# Side-chain substitutions in a minibinder against an EVE domain protein

The target, an EVE domain-containing protein from Actinomycetaceae (possibly one domain of it): MHDRQRDSRDGAAGEGERRRRAFLFLVNPRLHYDPYPDWQVWLPMSDRGESIPIEWNTGGRRSGMEPGDAALLVKVGLDPRGLVAVGEVVTRIYVGPQWNPDASRPEAGWVGLRLTRLLDLDDPVPLDVLRGIGPRVRWTPRMSGTEVPLDVALSVEGLVGLGAEETGR

The starting binder, 81 residues long: MREKYKLLIKKNKQQIKSHKAELPVLDEAYADFLENKAGSSSEEEIQFQKDLHIDSIANYKDFIVIYKQRVAYLEEMLAKV

The two are predicted to dock like this:
């Protein structure tokens, strides 16, 4: 409890470096944000290798995200449901205006993301494929900000990022 | 194609406007915390609120720049159609 004074010396492998984490974010076209107009512009940009910075709510999570953490964006609420983007967290969680009119609090948590690969909203990685990769993951939770095991997130990114870099070019 | 770019320009300009308007609101909320709640808060909570405020201001300013750059890009694309 009062023993924080020398911990930085003991953790040789953990000297100030935390392990990278991965988080799931939800896009529901039936709610506040309709992604379809933006994707019409962003998808071709992503196909050319450009990253897309965005802000996203973190659900009820108010801390625990750090720059460099993996981000997975899943479309829910409207078929076809599934993964529509991958990227990384580029900020810590910060405070912004409440977006949910049913919430009791006037503020919400927000995070900056850099989407490194977007998929067609009408041709996502289907939920069944996601469930095959991560059978213990809740791929359609109630809110954004749910943690995903990093190894599962990396496997999903491998599916999406194949075209990014070609292998022997 | 022209209407798609016009829609997105309008949406990004609104994001710029609302982010600029929120900066003083964030400052007022932090000042209120210091005045009314910090005296009964733990040292950890005080530090958390300070870091959160610093991060929030910085992130809002960064996204204002990002949205301005996005508007410029969209305007360039609109001019080419």
């Amino acid at each position: 409890m009062h023993d924080r004074q020398r911990d930085s010396r003991d953790g040789a492998a953990g000297e100030g470096e935390r392990r990278r984490r991965a988080f799931l974010f939800l896009v529901n076209p039936r709610l506040h944000y309709d992604p379809y107009p933006d994707w019409q512009v962003w998808l071709p940009m992503s196909d050319r290798g450009e990253s897309i910075p965005i802000e996203w709510n973190t659900g009820g999570r108010r801390s625990g995200m750090e720059p460099g953490d993996a981000a997975l964006l899943v479309k829910v609420g409207l078929d076809p449901r599934g993964l529509v983007a991958v990227g990384e967290v580029v900020t810590r969680i910060y405070v912004g205006p409440q977006w949910n009119p049913d919430a009791s609090r006037p503020e919400a948590g927000w995070v900056g993301l850099r989407l490194t690969r977007l998929l067609d909203l009408d041709d996502p990685v289907p939920l069944d494929v996601l469930r095959g990769i991560g059978p213990r993951v809740r791929w359609t939770p109630r809110m954004s900000g749910t943690e995903v095991p990093l190894d599962v997130a990396l496997s999903v990114e491998g599916l999406v990022g194949l075209g990014a870099e070609e292998t022997g070019r | 194609m022209r209407e798609k770019y016009k829609l997105l320009i309008k949406k990004n300009k609104q994001q710029i406007k609302s982010h600029k308007a929120e900066l003083p609101v964030l400052d007022e909320a932090y000042a209120d915390f210091l005045e009314n709640k910090a005296g009964s808060s733990s040292e950890e909570e005080i530090q958390f609120q300070k870091d959160l405020h610093i991060d929030s201001i910085a992130n809002y300013k960064d996204f204002i720049v990002i949205y301005k750059q996005r508007v410029a890009y969209l305007e360039e694309m609109l001019a080419k159609v």

Two binder helices lie across the site. It includes a helical stretch of the target (Pro37, Asp38, Gln40, Val41, Trp42), a strand carrying Pro53, Ile54 and Glu55, and another running from Tyr94 to Pro97. However plausible, the structures and binding effects described here are computed predictions, not measurements.

Each variant is built on, and compared with, the parent sequence, meaning the best binder so far.

## Phenylalanine in place of Glu22

Glu22, in the binder's first helix, only grazes target Pro97. How does predicted affinity respond to phenylalanine here?

Prediction: It rises, and this variant becomes the parent sequence. Phe22 rests against target Gly96 and Pro97, which probably suit a flat, nonpolar ring better than a carboxylate.

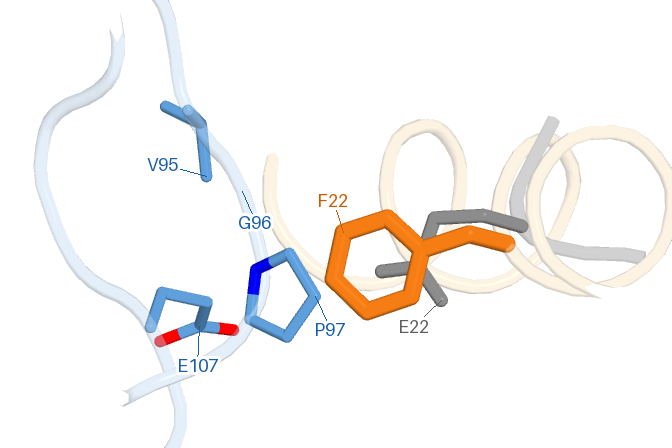
Phenylalanine (orange) in place of Glu22 (gray), with target Val95, Gly96, Pro97 and Glu107 in blue. These views use one predicted model apiece and draw its polar contacts as dashes; the discussion ignores those that don't recur across predictions.

## Asparagine in place of Ser56

Ser56, in the binder's second helix, hydrogen-bonds to the backbone of target Val95. True or false: asparagine here is expected to favor binding.

Prediction: False; it would disfavor binding. Asn56 keeps the bond and meets target Tyr94, and binder Tyr60 gains a bond to the Val95 backbone. However, binder Leu26 and Leu52 lose their packing on that strand, suggesting that the longer side chain displaces its neighbors.

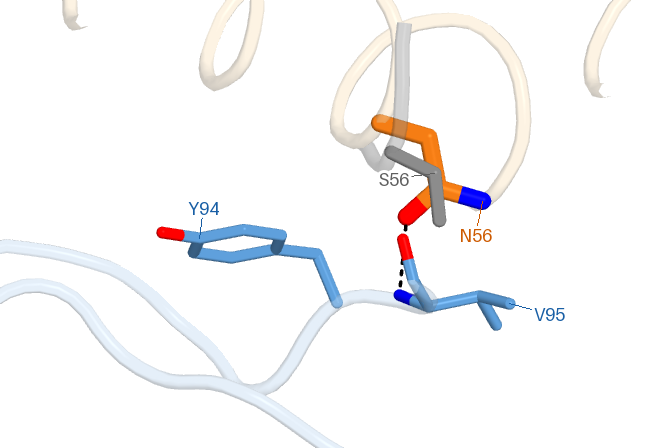
Asparagine in place of Ser56, with target Tyr94 and Val95.

## Asparagine in place of His19

His19, in the first helix, both hydrogen-bonds to target Glu55 and lies against it. Does modelled binding survive this substitution intact?

Prediction: No, it weakens greatly. Asn19 keeps the bond but not the packing, and binder Leu74 loses target Val41. The histidine ring seems to supply a fit that a small amide cannot.

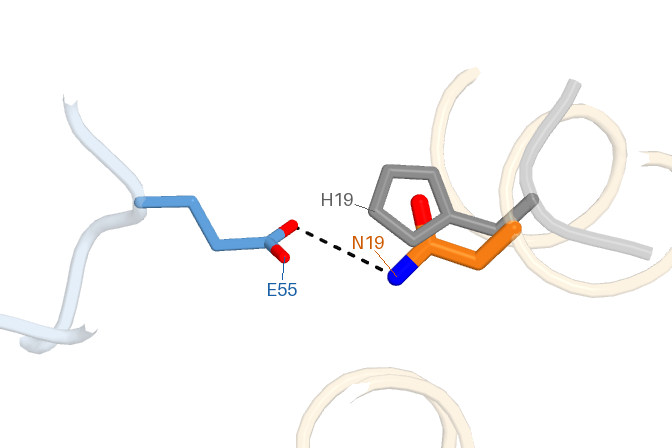
Asparagine in place of His19, with target Glu55.

## Alanine in place of Asn59

Asn59, in the second helix, contacts target Thr91 and Tyr94. Is the alanine variant expected to bind less well than the parent sequence?

Prediction: No, it binds better and is carried forward. Ala59 retains Tyr94, while binder Asp55 reaches target Arg92 and binder Tyr60 trades contact with target Gly96 for a bond to the Val95 backbone. A small, helix-favoring residue may let this helix settle more snugly.

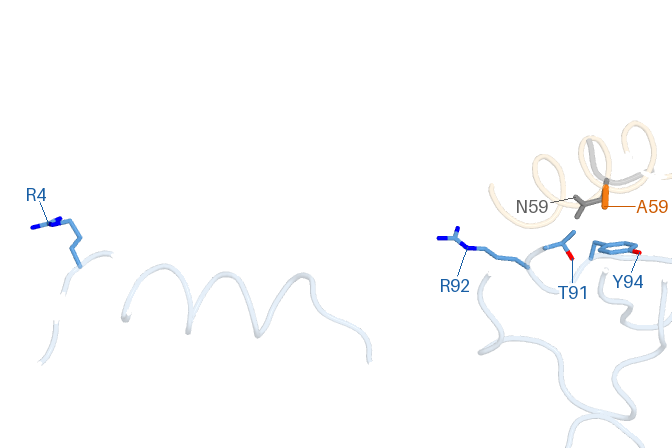
Alanine in place of Asn59, with target Thr91, Arg92 and Tyr94.

## Arginine in place of Leu8

Leu8, in the first helix, sits against target Pro37 and Val41. Does arginine leave predicted binding unchanged?

Prediction: Yes, essentially, so the parent sequence stays. Arg8 keeps Pro37, gives up Val41 and forms a salt bridge with target Asp38. The charge pair may simply offset the lost nonpolar contact.

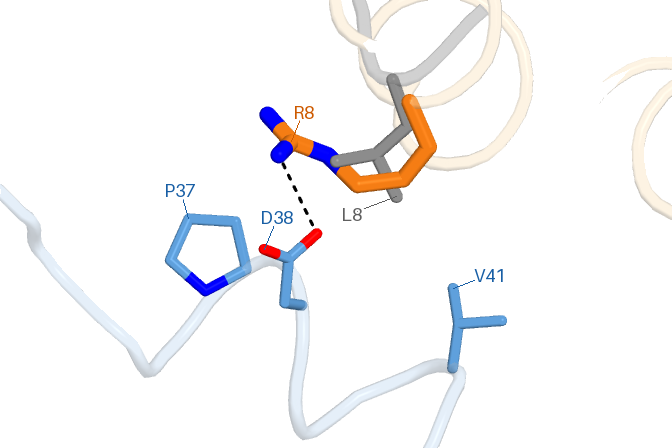
Arginine in place of Leu8, with target Pro37, Asp38 and Val41.

## Serine in place of Phe48, tyrosine in place of Phe63, lysine in place of Tyr67

All three lie in the second helix. Phe48 brushes target Arg62 and Ser63; Phe63 covers target Pro53, Ile54, Glu55 and Gly112; Tyr67 touches and hydrogen-bonds to Glu55. What happens to predicted affinity?

Prediction: It falls. Ser48 makes no lasting contact, Tyr63 keeps its packing and adds backbone bonds to target Ile54 and Leu113, and Lys67 forms a salt bridge with Glu55. Binder Tyr60 loses its bond to target Val95. The new polar contacts may not repay the cost of shedding water, though no single substitution can be blamed.

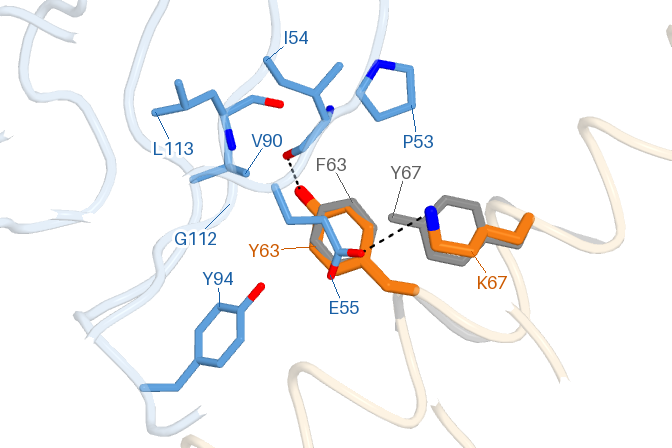
Tyrosine in place of Phe63 and lysine in place of Tyr67, with target Pro53, Ile54, Glu55, Gly112 and Leu113.

## Leucine in place of Lys4, alanine in place of Leu26, proline in place of Ala58

In the first helix, Lys4 touches and hydrogen-bonds to target Gln40, and Leu26 meets target Val95. Ala58, in the second, has no stable target contact. True or false: these substitutions are expected to favor binding.

Prediction: False; they would disfavor it. Leu4 contacts target Pro37 and Gln40, while Ala26 and Pro58 make no lasting target contact. Lost packing on Val95 or a proline-strained helix could each be responsible.

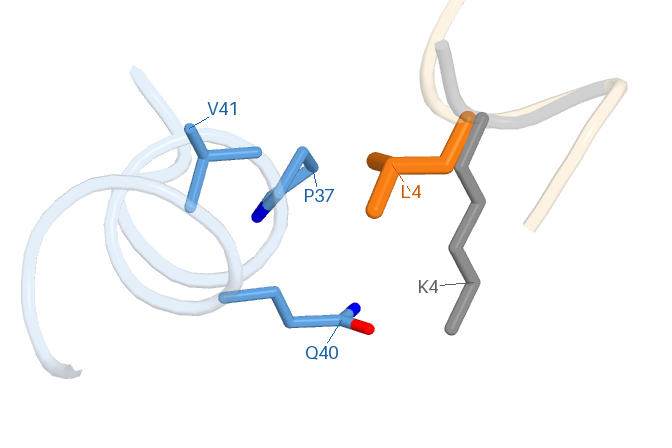
Leucine in place of Lys4, with target Pro37, Gln40 and Val41.

## Tyrosine in place of both Ser56 and Ala59, glutamate in place of Tyr67

Along the second helix, Ser56 bonds to the target's Val95 backbone, Ala59 touches its Tyr94, and Tyr67 bonds to its Glu55. Does modelled binding survive these substitutions intact?

Prediction: No, it weakens sharply. The binder cannot be placed reliably, so its contacts are unknown. Two large rings plausibly crowd a close-fitting surface, and Glu67 may repel target Glu55.

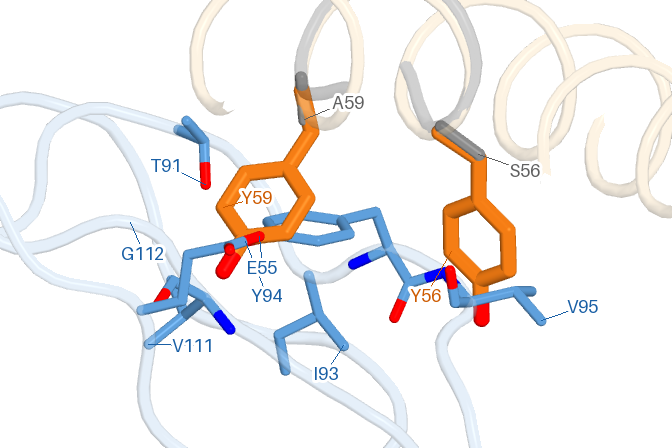
Tyrosine in place of Ser56 and Ala59, laid onto the parent's pose, with target Thr91, Tyr94 and Val95.

## Leucine in place of Arg70

Arg70, in the second helix, leans on target Trp42 and bonds to the backbone of target Pro53. Is the leucine variant expected to bind less well than the parent sequence?

Prediction: No, about as well, but it is not adopted. Leu70 keeps Trp42 without the bond. Binder Leu8 gains Trp42 while some packing elsewhere is lost. Nonpolar contact may be what this position mainly supplies.

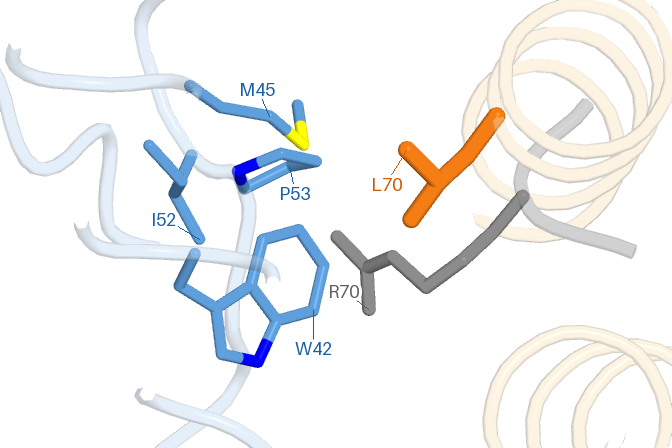
Leucine in place of Arg70, with target Trp42, Met45, Ile52 and Pro53.

## Glutamine in place of Lys4, histidine in place of Ser56, methionine in place of Tyr67

The original residues hydrogen-bond to target Gln40, the Val95 backbone and Glu55, respectively. Does replacing all three leave predicted binding unchanged?

Prediction: No, it drops steeply, and no trustworthy pose emerges. Crowding at position 56 and loss of the Tyr67 hydroxyl are possible causes that this variant cannot separate.

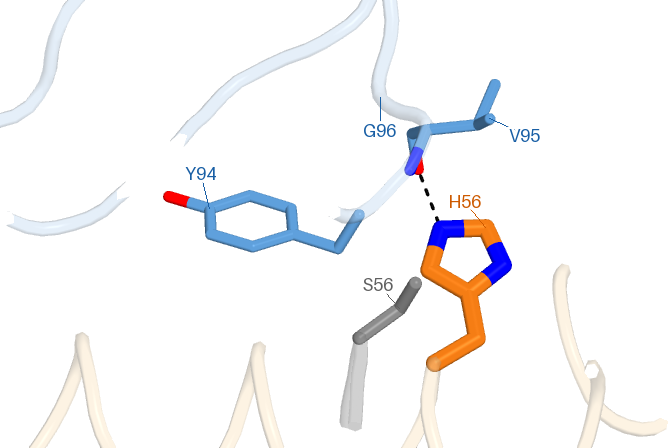
Histidine in place of Ser56, with target Tyr94, Val95 and Gly96.

## Glutamate in place of Lys11

Lys11, in the first helix, forms a salt bridge with target Asp38. Describe the effect on predicted affinity of reversing its charge.

Prediction: Affinity holds about steady, and the parent sequence keeps lysine. Glu11 has no persistent target contact. The bridge probably contributes little, as is common for charge pairs exposed to water.

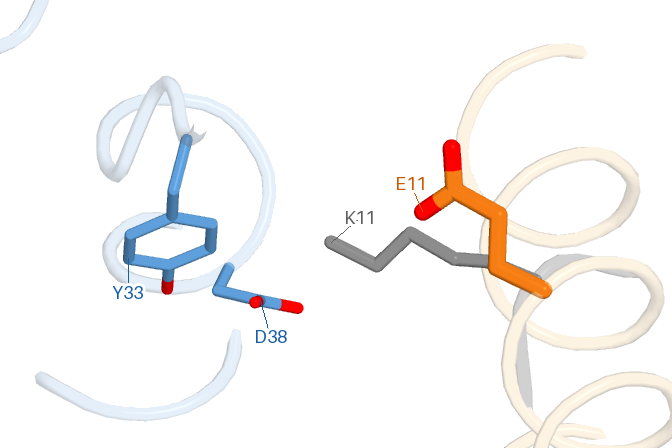
Glutamate in place of Lys11, with target Tyr33 and Asp38.

## Phenylalanine in place of both Tyr5 and Tyr67, alanine in place of Leu26

In the first helix, Tyr5 contacts target Val41 and Leu26 target Val95; in the second, Tyr67 touches and bonds to target Glu55. True or false: this combination is expected to favor binding.

Prediction: False; it would disfavor binding. Phe5 keeps Val41, but Ala26 loses Val95 and Phe67 only skims Glu55. Binder Tyr60 also loses its bond to Val95. The missing hydroxyl at 67 and shorter side chain at 26 are both suspects.

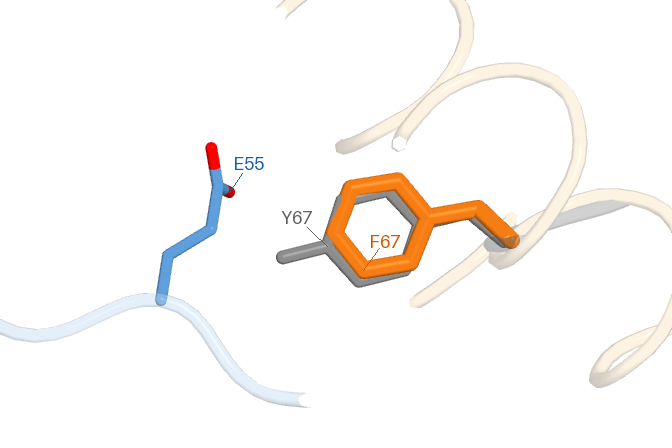
Phenylalanine in place of Tyr67, with target Glu55.

## Methionine in place of Phe63

Binder Phe63 spans target Pro53, Ile54, Glu55 and Gly112. Does modelled binding survive a switch to methionine intact?

Prediction: No, it weakens. Met63 keeps Glu55 and Gly112 and reaches target Thr91, but leaves Pro53 and Ile54. A flexible chain apparently covers this patch less well than a broad ring.

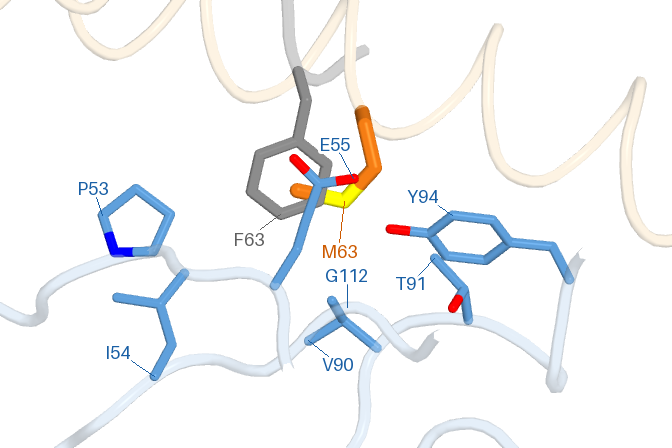
Methionine in place of Phe63, with target Pro53, Ile54, Glu55, Thr91 and Gly112.

## Tyrosine in place of Lys4

Binder Lys4 lies against target Gln40 and hydrogen-bonds to it. Is the tyrosine variant expected to bind less well than the parent sequence?

Prediction: No, about equally well, and the parent stays. Tyr4 lacks the bond but contacts both Gln40 and target Pro37, which may be an even trade.

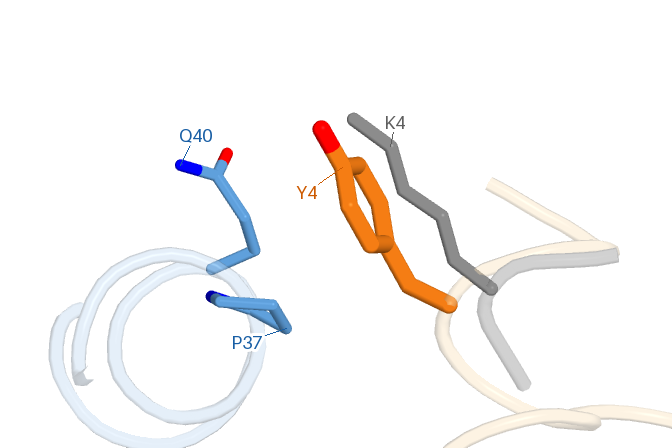
Tyrosine in place of Lys4, with target Pro37 and Gln40.

## Glutamine in place of Phe63

The ring of binder Phe63 rests on target Pro53, Ile54, Glu55 and Gly112. Does glutamine leave predicted binding unchanged?

Prediction: No, it falls a long way. Gln63 holds only Glu55, and binder His19 stops packing against that residue. A polar amide is probably a poorer stand-in than methionine because it sacrifices hydrophobicity as well as shape.

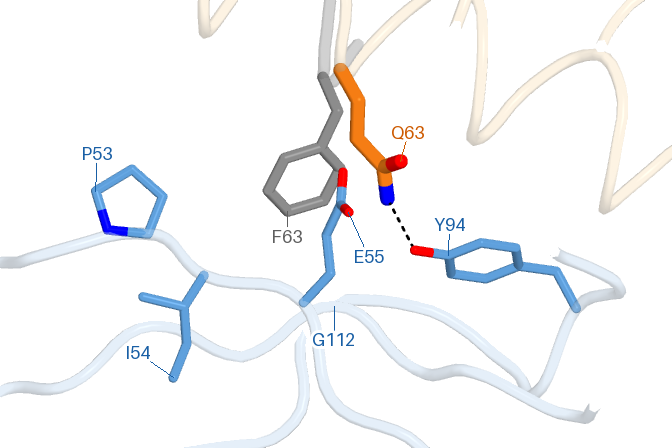
Glutamine in place of Phe63, with target Pro53, Ile54, Glu55 and Gly112.

## Serine in place of Met1, valine in place of Lys4, leucine in place of Tyr60

Met1, at the binder's tip, grazes target Gln40, to which Lys4 bonds. Tyr60, in the second helix, contacts target Tyr94 and bonds to the Val95 backbone. How does predicted affinity respond?

Prediction: It rises, and all three substitutions are kept. Ser1 makes no lasting contact, Val4 meets target Pro37 and Gln40, and Leu60 keeps Tyr94 without the bond. Binder Gln15 gains target Trp99, and binder Ser18 and His19 gain target Pro97, although binder Tyr73 loses a bond to target Arg48. The first helix may seat more closely, but the credit belongs to the group.

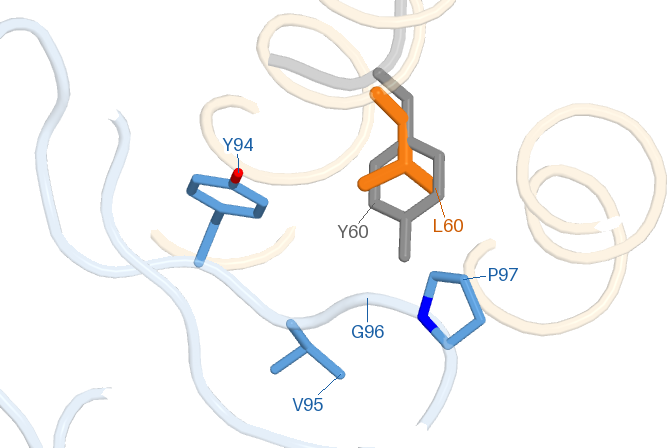
Leucine in place of Tyr60, with target Tyr94, Val95, Gly96 and Pro97.

## What this target wants from a binder

The best design overall: SREVYKLLIKKNKQQIKSHKAFLPVLDEAYADFLENKAGSSSEEEIQFQKDLHIDSIAALKDFIVIYKQRVAYLEEMLAKV

It differs from the start by Ser1, Val4, Phe22, Ala59 and Leu60, and is predicted to bind far better.

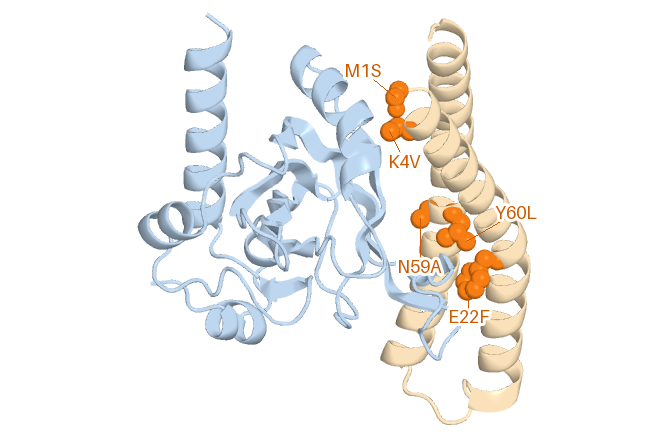
The final complex, with the target pale blue, the binder pale orange and side chains that differ from the start as orange spheres.

The predictions favor rings against the target's strands: binder Phe63 over target Pro53 to Glu55, His19 against target Glu55, and Phe22 on target Gly96 and Pro97. Beside target Tyr94 and Val95 they favor small residues, namely binder Ser56 with its backbone bond and Ala59. Binder Tyr67, bonded to Glu55, and the nonpolar Leu26 and Leu60 also look worth keeping, though these positions change only in combinations.

Binder positions 4, 8, 11 and 70, which contact the target's helical stretch, tolerate the single substitutions tried, and adding or removing a salt bridge to target Asp38 hardly alters predicted binding. The predictions disfavor giving up the rings at 19 and 63 or enlarging position 56. Less certainly, they also argue against proline within the second helix and a negative charge facing target Glu55.